The binder covers a mixed surface on TusB, a sulfurtransferase complex subunit from Endozoicomonas. On one side lies a strand near the target's C-terminus, on the other a helix bearing aromatic, aliphatic and acidic side chains, with polar loops nearby. The binder, a 93-residue miniprotein, meets this surface with a four-stranded sheet.

Target sequence: MKTLHTINKTGQPFENCLRSVAEGDTILLIEDGVYGLLVGKRQLETIRSTCKLIAMNQDLKARGIHAPDDCLAINYEQFVEQSLEHDKVISWF

Starting binder sequence: GKYRFRQISASINPADDDDKALRAALDKIVEEIREIAEKSSSLDEIADELIKKAKKSGAEVFIKKNDGKLFAVLRLRSKKSGASAILLFRIEQ

Folding the sequences together gives this model.
Amino acid sequence: MKTLHTINKTGQPFENCLRSVAEGDTILLIEDGVYGLLVGKRQLETIRSTCKLIAMNQDLKARGIHAPDDCLAINYEQFVEQSLEHDKVISWF
Amino acid sequence: GKYRFRQISASINPADDDDKALRAALDKIVEEIREIAEKSSSLDEIADELIKKAKKSGAEVFIKKNDGKLFAVLRLRSKKSGASAILLFRIEQ
Repeated sequence: MKTLHTINKTGQPFENCLRSVAEGDTILLIEDGVYGLLVGKRQLETIRSTCKLIAMNQDLKARGIHAPDDCLAINYEQFVEQSLEHDKVISWF
Repeated sequence: GKYRFRQISASINPADDDDKALRAALDKIVEEIREIAEKSSSLDEIADELIKKAKKSGAEVFIKKNDGKLFAVLRLRSKKSGASAILLFRIEQ
């Protein structure tokens, strides 16, 4: 069972998602959630052995954030593809 | 109708009181998508109508047809506050 988690902001939704991820899951940062790469950097590093980390490129560019090497920047087409590759999608907002 | 709308996920990134208008806009566009699916006779027609609807609403949309189904991601933005919503959905028989 693989879940795609979308996080659209930092704070409680971000914290709640990170506590819920299971091995093999994917975290997709969208909108203000991409700020998690800055304010939640250590927390994301802690879970990287458990799950994949991706972020929406459009949201990164709009905020002037560069994805680190272990975070793939994706587009809308890839977002749809990720949803198809996972058994379910959970939105944290 | 021949086709049915299925929501895969939805998220809202609110900003102050403007999120009520954004929620209403999201509810309205979901209703319009259901109508498009019910009235249309093919996935190509649905895709064309979704693109027209997104342009008229100032929304961004990406559409992918896969295995006899239509998958889409749609983003609404509040021009007033920067609040936004993302809807991930499929349309199937």

Every structure and binding outcome here comes from computation, and none from experiment. Each round mutates the template, meaning the best design so far, and is judged against it.

## Round 1: Ser9

Consider Ser9 to Asp in the binder's first strand. Does it raise, lower or preserve predicted binding?

It lowers it sharply. Ser9 rests against the target's Val89 and hydrogen-bonds to its Ser91. Asp keeps both interactions and also packs against Ser91, so lost contacts do not explain the result. A charge may be costly in this close space between strands. The mutation is dropped.

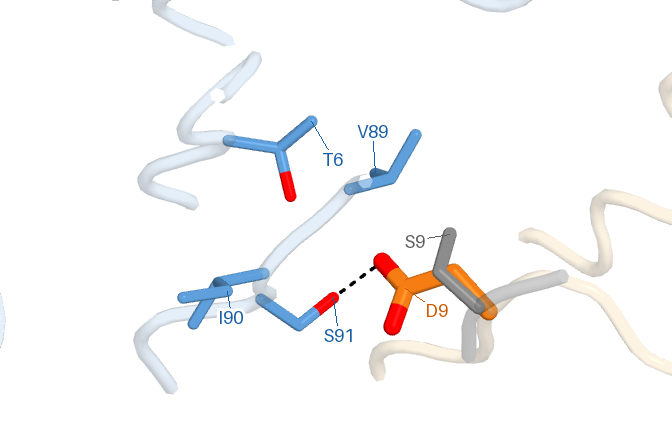
Ser9 to Asp near the target's Val89, Ile90 and Ser91, with the old side chain gray, the new one orange and target residues blue. Here and below, any dashes link polar atoms that lie close in one sampled model; the discussion ignores those that don't recur across predictions.

## Round 2: Asn13

Would the Asn13 to Met variant be preferred over the template for engaging the target?

Yes, it is predicted to bind better. In the first strand, Asn13 hydrogen-bonds to the target's Asp32, whereas Met lies against both Glu31 and Asp32. Its long, flexible side chain may cover these acidic residues more usefully than the polar amide does. Elsewhere, binder Phe71 gains contact with target Val80, while Ser9 loses its bond to Ser91 and Leu88 leaves Val89. This variant becomes the template.

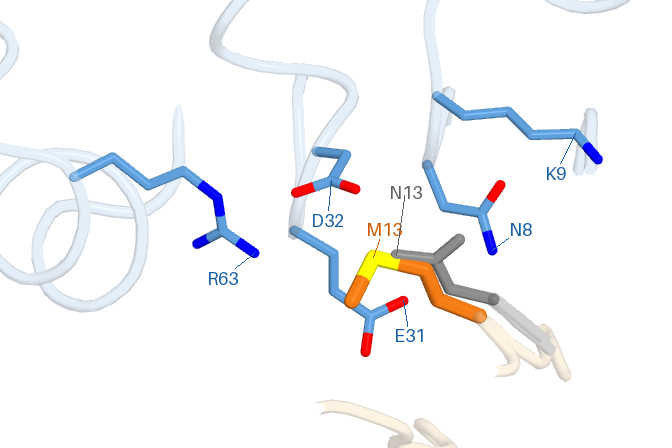
Asn13 to Met beside the target's Asn8, Glu31 and Asp32.

## Round 3: Ser9

Is the Ser9 to Ala variant expected to bind more tightly or more loosely than the template?

Much more loosely, and the model cannot place it reliably. In this template Ser9 only packs against the target's Val89, so a broken hydrogen bond to the target is not the explanation. With Asp also faring poorly, the site seems to suit a small, neutral, polar group. Ser stays.

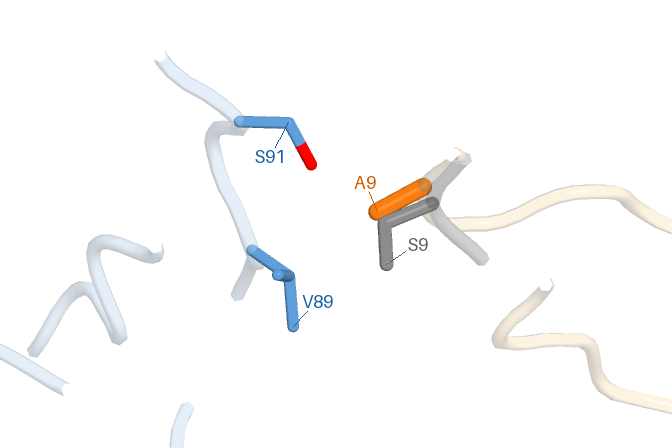
Ser9 to Ala beside the target's Val89 and Ser91.

## Round 4: Phe71

Take Phe71 to Trp in the third strand. Does predicted binding rise, fall or hold?

It falls steeply. Phe71 sits against Val80 and Leu84, a hydrophobic patch on the target's helix. Trp is also aromatic, but yields no dependable complex, perhaps because its larger ring fits poorly between sheet and helix. Phe stays.

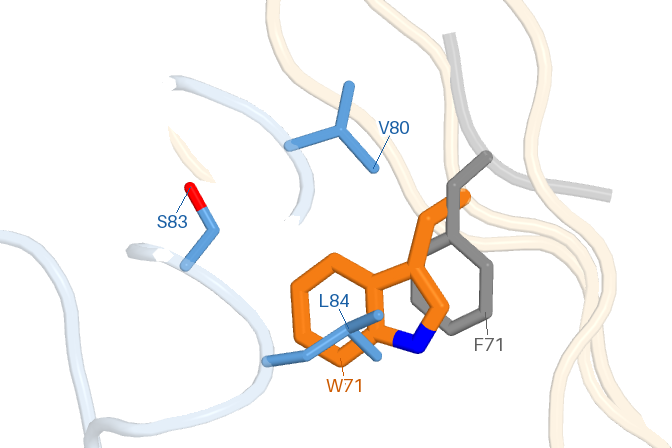
Phe71 to Trp facing the target's Val80, Ser83 and Leu84.

## Round 5: Ala25

Would Ala25 to Gln be favored over the template?

No, the template is predicted to bind far better. Ala25 lies in the binder's first helix and has no consistent contact with the target, yet the variant's docking becomes uncertain. The contacts offer no explanation, though a longer side chain could disturb the binder's own fold. Ala stays.

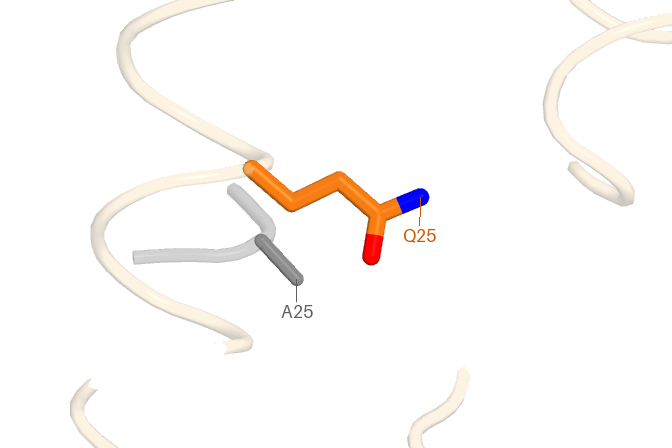
Ala25 to Gln, with no target residue close enough to be drawn.

## Round 6: Phe62

Does Phe62 to Tyr give tighter or looser predicted binding?

Far looser. From the second strand, Phe62 lies across the target's Tyr76, Glu77 and Val80. Tyr adds only a hydroxyl, yet no convincing arrangement emerges. That polar group may be hard to accommodate among the present neighbors. The template is unchanged.

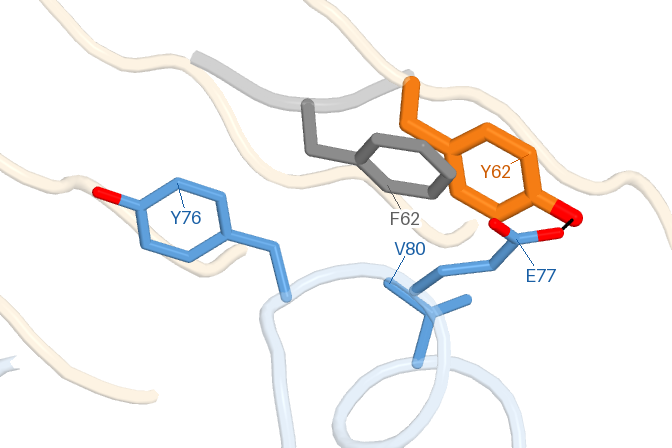
Phe62 to Tyr against the target's Tyr76, Glu77 and Val80.

## Round 7: Asn66

Consider Asn66 to Arg, also in the second strand. Does it raise, lower or preserve predicted binding?

It lowers it greatly. Asn66 only grazes the target's Leu84, while the longer Arg packs against it, and binder Ser9 regains its hydrogen bond to Ser91. These apparent gains leave the outcome unexplained. The mutation is set aside.

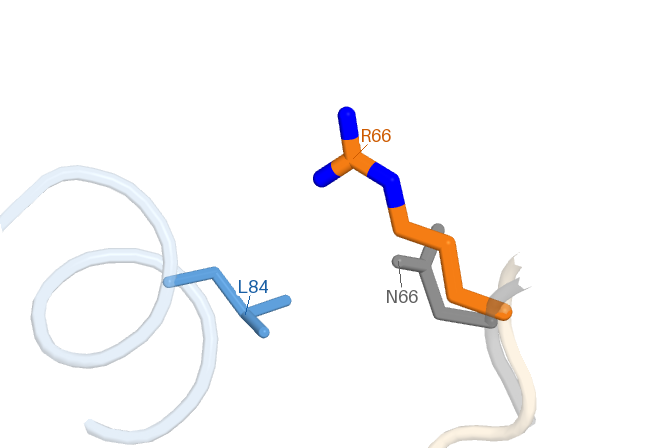
Asn66 to Arg near the target's Leu84.

## Round 8: Glu60

Would the Glu60 to Asp variant be preferred over the template?

No, its computed binding is far weaker. Glu60, in the second strand, hydrogen-bonds to the target's Gln58 and Tyr76 and leans on the tyrosine. Asp keeps the charge but is a carbon shorter, so it may not reach these partners. Its position on the target is unresolved, and Glu stays.

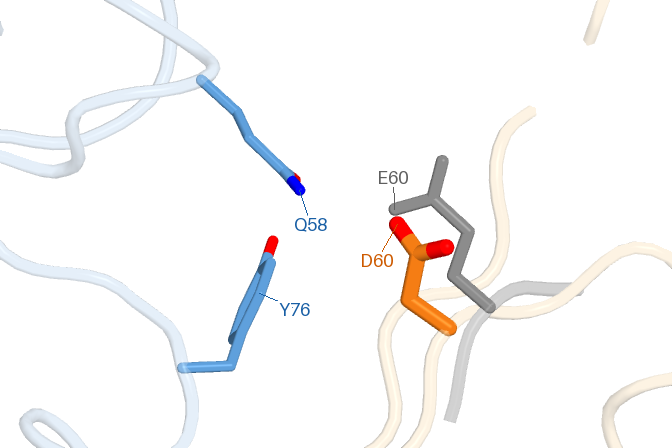
Glu60 to Asp near the target's Gln58 and Tyr76.

## Round 9: Phe62, Val73 and Leu88

With Phe62 to Tyr, Val73 to Leu and Leu88 to Ile together, is the binder expected to hold more tightly or more loosely?

Much more loosely, with no trustworthy bound structure. All three positions face the target's helix: Phe62 meets Tyr76, Glu77 and Val80, Val73 in the third strand meets Tyr76, Phe79 and Val80, and Leu88 in the fourth meets Phe79. The other mutations do not rescue Tyr62, but their own effects cannot be separated. None is kept.

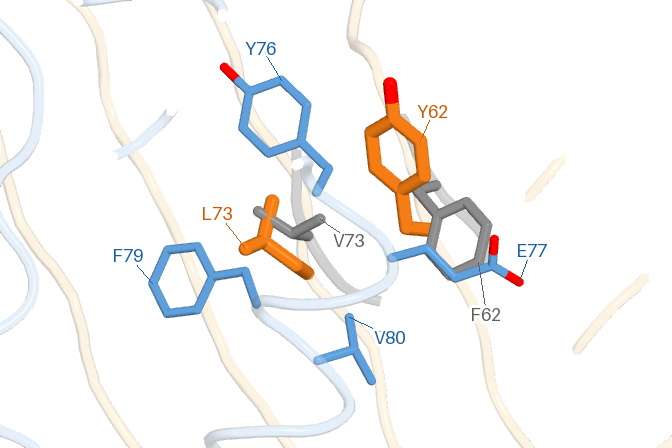
Val73 to Leu and Phe62 to Tyr facing the target's Tyr76, Glu77, Phe79 and Val80.

## Round 10: Phe62

Take Phe62 to Met. Does predicted binding rise, fall or hold?

It falls a long way. Where Phe spans the target's Tyr76, Glu77 and Val80, Met touches only Glu77, and the binder docks differently. A flexible chain seems a poor substitute for a broad, flat ring here. Phe stays.

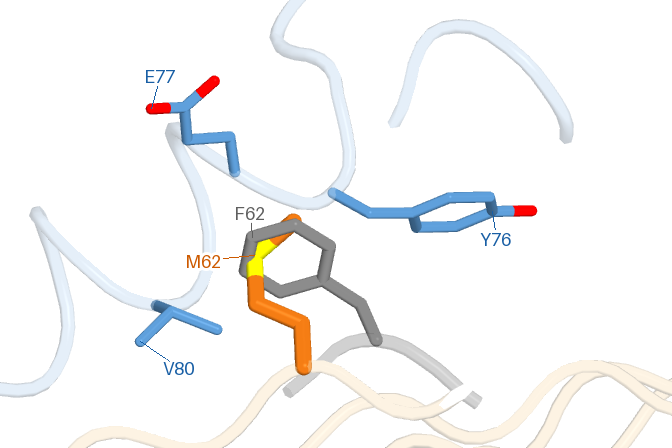
Phe62 to Met near the target's Tyr76, Glu77 and Val80.

## Round 11: Met13, Phe62 and Val73

Would a variant with Met13 to Lys, Phe62 to Ile and Val73 to Gln be favored over the template?

No, the template binds far better in the model, and the variant cannot be placed with confidence. Lys brings a positive charge toward the target's Glu31 and Asp32, which looks complementary. However, Ile removes the ring lying on Tyr76, and Gln puts a polar amide by hydrophobic Phe79 and Val80. Any of these could be responsible, and all are discarded.

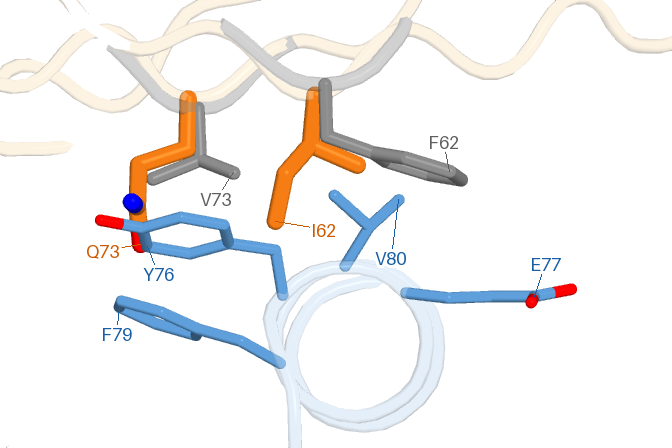
Phe62 to Ile and Val73 to Gln by the target's Tyr76, Glu77, Phe79 and Val80, with the variant laid onto the earlier design's pose.

## Round 12: Phe62, Asn66 and Val73

Do Phe62 to Tyr, Asn66 to Arg and Val73 to Leu together give tighter or looser predicted binding?

Tighter. Tyr62 keeps the target's Tyr76 and Glu77, and Leu73 keeps Tyr76 and Phe79, although both let go of Val80. Arg66 packs against Leu84 and now forms a salt bridge with Glu81.

The rest of the sheet adjusts. Binder Ser9 bonds to Ser91 again, Arg75 packs against Tyr76 and Ile86 reaches Phe79. Meanwhile, Ala10 loses its backbone bond to Ser91, Glu60 its bond to Tyr76, and Phe71 its contact with Val80.

Tyr62 and Arg66 each fare badly alone, so the mutations appear to depend on one another, perhaps by seating the sheet differently on the helix. No single one can take the credit, and all three enter the template.

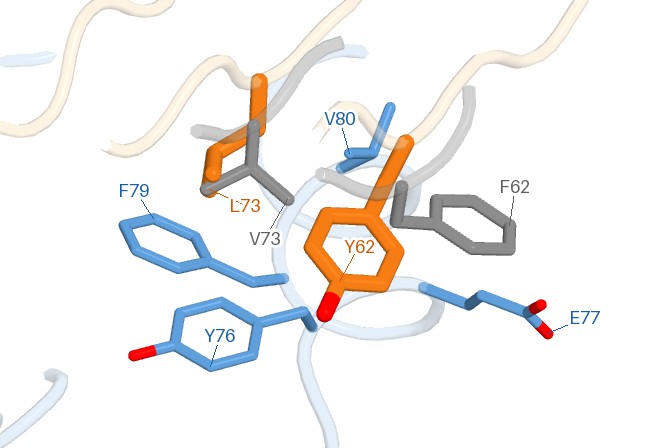
Phe62 to Tyr and Val73 to Leu against the target's Tyr76, Glu77, Phe79 and Val80.

## Round 13: Ala10

Consider Ala10 to Val in the first strand. Does it raise, lower or preserve predicted binding?

It raises it. Ala10 only brushes the target's Ser91 and Phe93, while Val10 restores the backbone hydrogen bond to Ser91. Beta-branched residues favor strands, so Val may help by holding the backbone in shape for pairing. Contact with the target's Phe93 also passes from binder Ser11 to Ile12. Val10 is carried forward.

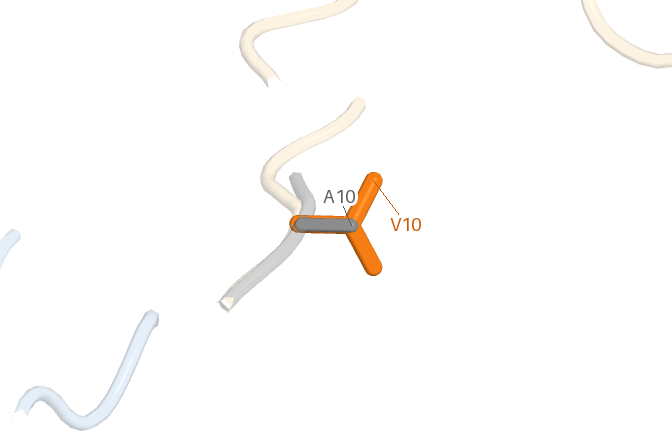
Ala10 to Val, with no target residue close enough to be drawn.

## Round 14: Met13, Phe71 and Arg75

Would a variant with Met13 to Leu, Phe71 to Trp and Arg75 to Lys be preferred over the template?

No, the template is predicted to bind better. Met13 now covers the target's Asn8, Glu31 and Asp32, whereas the shorter, branched Leu only skims Lys9 and Glu31. Trp71 retains Leu84. Lys75, in the third strand, keeps the hydrogen bond to Tyr76 but lacks Arg's packing against it.

The first strand also loses ground: Ser9 gives up its bond to Ser91, and Ile12 its backbone bond to Asn8, while Phe93 passes back to Ser11. These losses plausibly matter, but cannot be assigned to one mutation. The template stands.

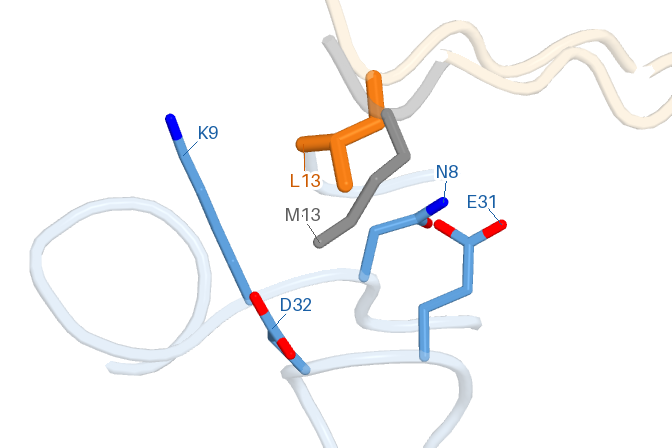
Met13 to Leu near the target's Asn8, Lys9, Glu31 and Asp32.

## Round 15: Arg66, Phe71 and Leu88

With Arg66 to His, Phe71 to Trp and Leu88 to Ala, is binding expected to be tighter or looser?

Far looser, and no reliable complex forms in the model. His is shorter than Arg and mostly uncharged, so it is unlikely to keep the salt bridge to the target's Glu81. Trp adds bulk by Leu84, and Ala removes most of the side chain touching Phe79 and Ser83. Their shares of the loss are unknown, and none is kept.

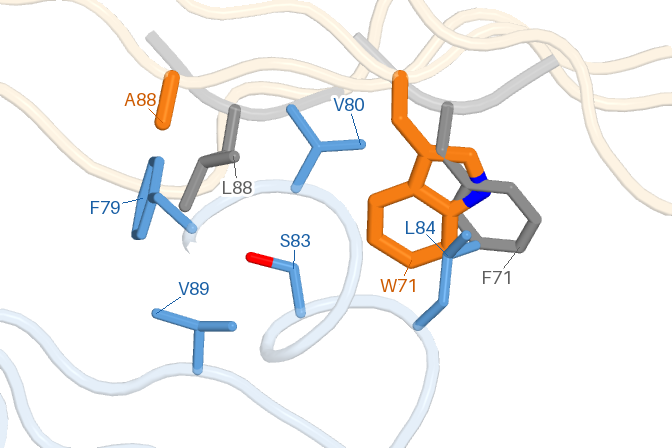
Phe71 to Trp and Leu88 to Ala near the target's Phe79, Val80, Ser83, Leu84 and Val89.

## Round 16: Leu73

Take Leu73 to Gly. Does predicted binding rise, fall or hold?

It falls heavily. Leu73 packs against the target's Tyr76 and Phe79, while Gly makes only glancing contact with Tyr76 and Val80. The binder shifts: Ile8 moves from the target's Val89 to Thr6 and Phe79, and Ser9 leaves Val89 and Ser91 for Ile30. A hydrophobic side chain here seems to keep the whole sheet in place. Leu stays.

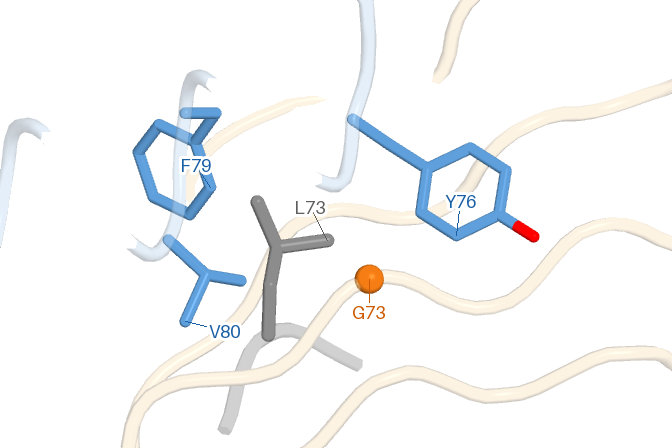
Leu73 to Gly facing the target's Tyr76, Phe79 and Val80.

## Round 17: Leu88

Would Leu88 to Ile be favored over the template?

No, the two are predicted to bind about equally. Ile meets the target's Phe79 and Ser83 just as Leu does, although binder Arg66 slips off Leu84. The site appears to accept either branching pattern at this size. The template keeps Leu.

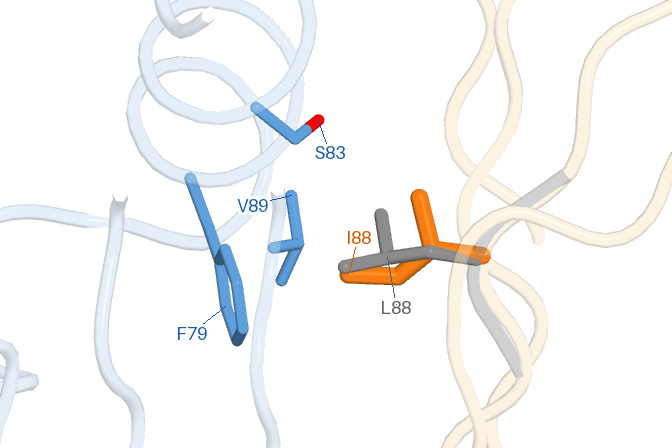
Leu88 to Ile near the target's Phe79, Ser83 and Val89.

## Round 18: Ile8

Does Ile8 to Glu give tighter or looser predicted binding?

Neither, as it comes out about the same. Ile8, in the first strand, packs against the target's Val89. Glu hardly reaches it, and binder Val10 loses its backbone bond to Ser91, with no clear penalty. The position may be exposed enough to leave a charge in water. Ile is retained.

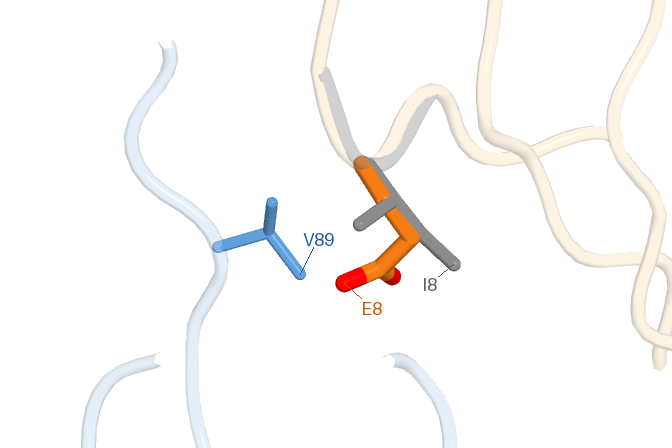
Ile8 to Glu beside the target's Val89.

## What the target wants

The best design is the template from round 13, carrying Ala10 to Val, Asn13 to Met, Phe62 to Tyr, Asn66 to Arg and Val73 to Leu. Its interface is confidently modelled, and it is predicted to bind far better than the starting design.

Final binder sequence: GKYRFRQISVSIMPADDDDKALRAALDKIVEEIREIAEKSSSLDEIADELIKKAKKSGAEVYIKKRDGKLFALLRLRSKKSGASAILLFRIEQ

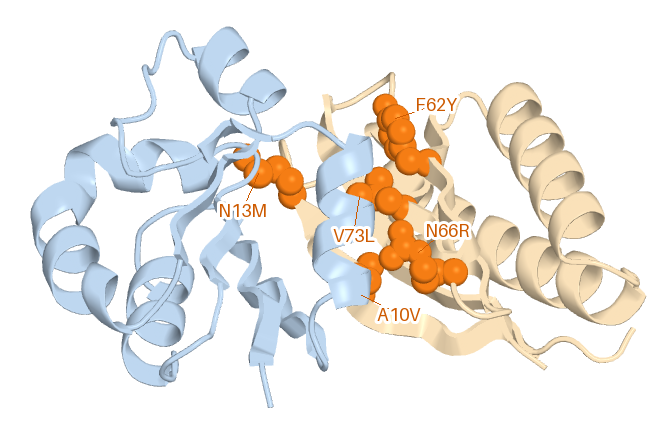
The whole final complex, with the target pale blue, the binder pale orange and the side chains that differ from the start as orange spheres.

Along the target's Val89, Ser91 and Asn8, the predictions favor a well-shaped binder strand: small, polar Ser at position 9, strand-forming Val at 10, and backbone hydrogen bonds from positions 10 and 12. At 13, they favor long, flexible Met over Asn for covering the target's Glu31 and Asp32.

Against the target's helix, they favor an aromatic ring at binder position 62 on Tyr76 and Glu77, an aliphatic side chain at 73 on Tyr76 and Phe79, and Phe at 71 on Leu84. Arg66 pairs with the target's Glu81, and Arg75 lies on Tyr76. Tyr62, Arg66 and Leu73 are favored as a set. Position 88 accepts Leu or Ile against Phe79, and position 8 tolerates Glu.

In the templates tested, the predictions argue against Asp or Ala at 9, Gln at 25, Asp at 60, Met at 62, Trp at 71 and Gly at 73. They also caution against taking Tyr62 or Arg66 alone, since a side chain's value on this surface appears to depend on its neighbors.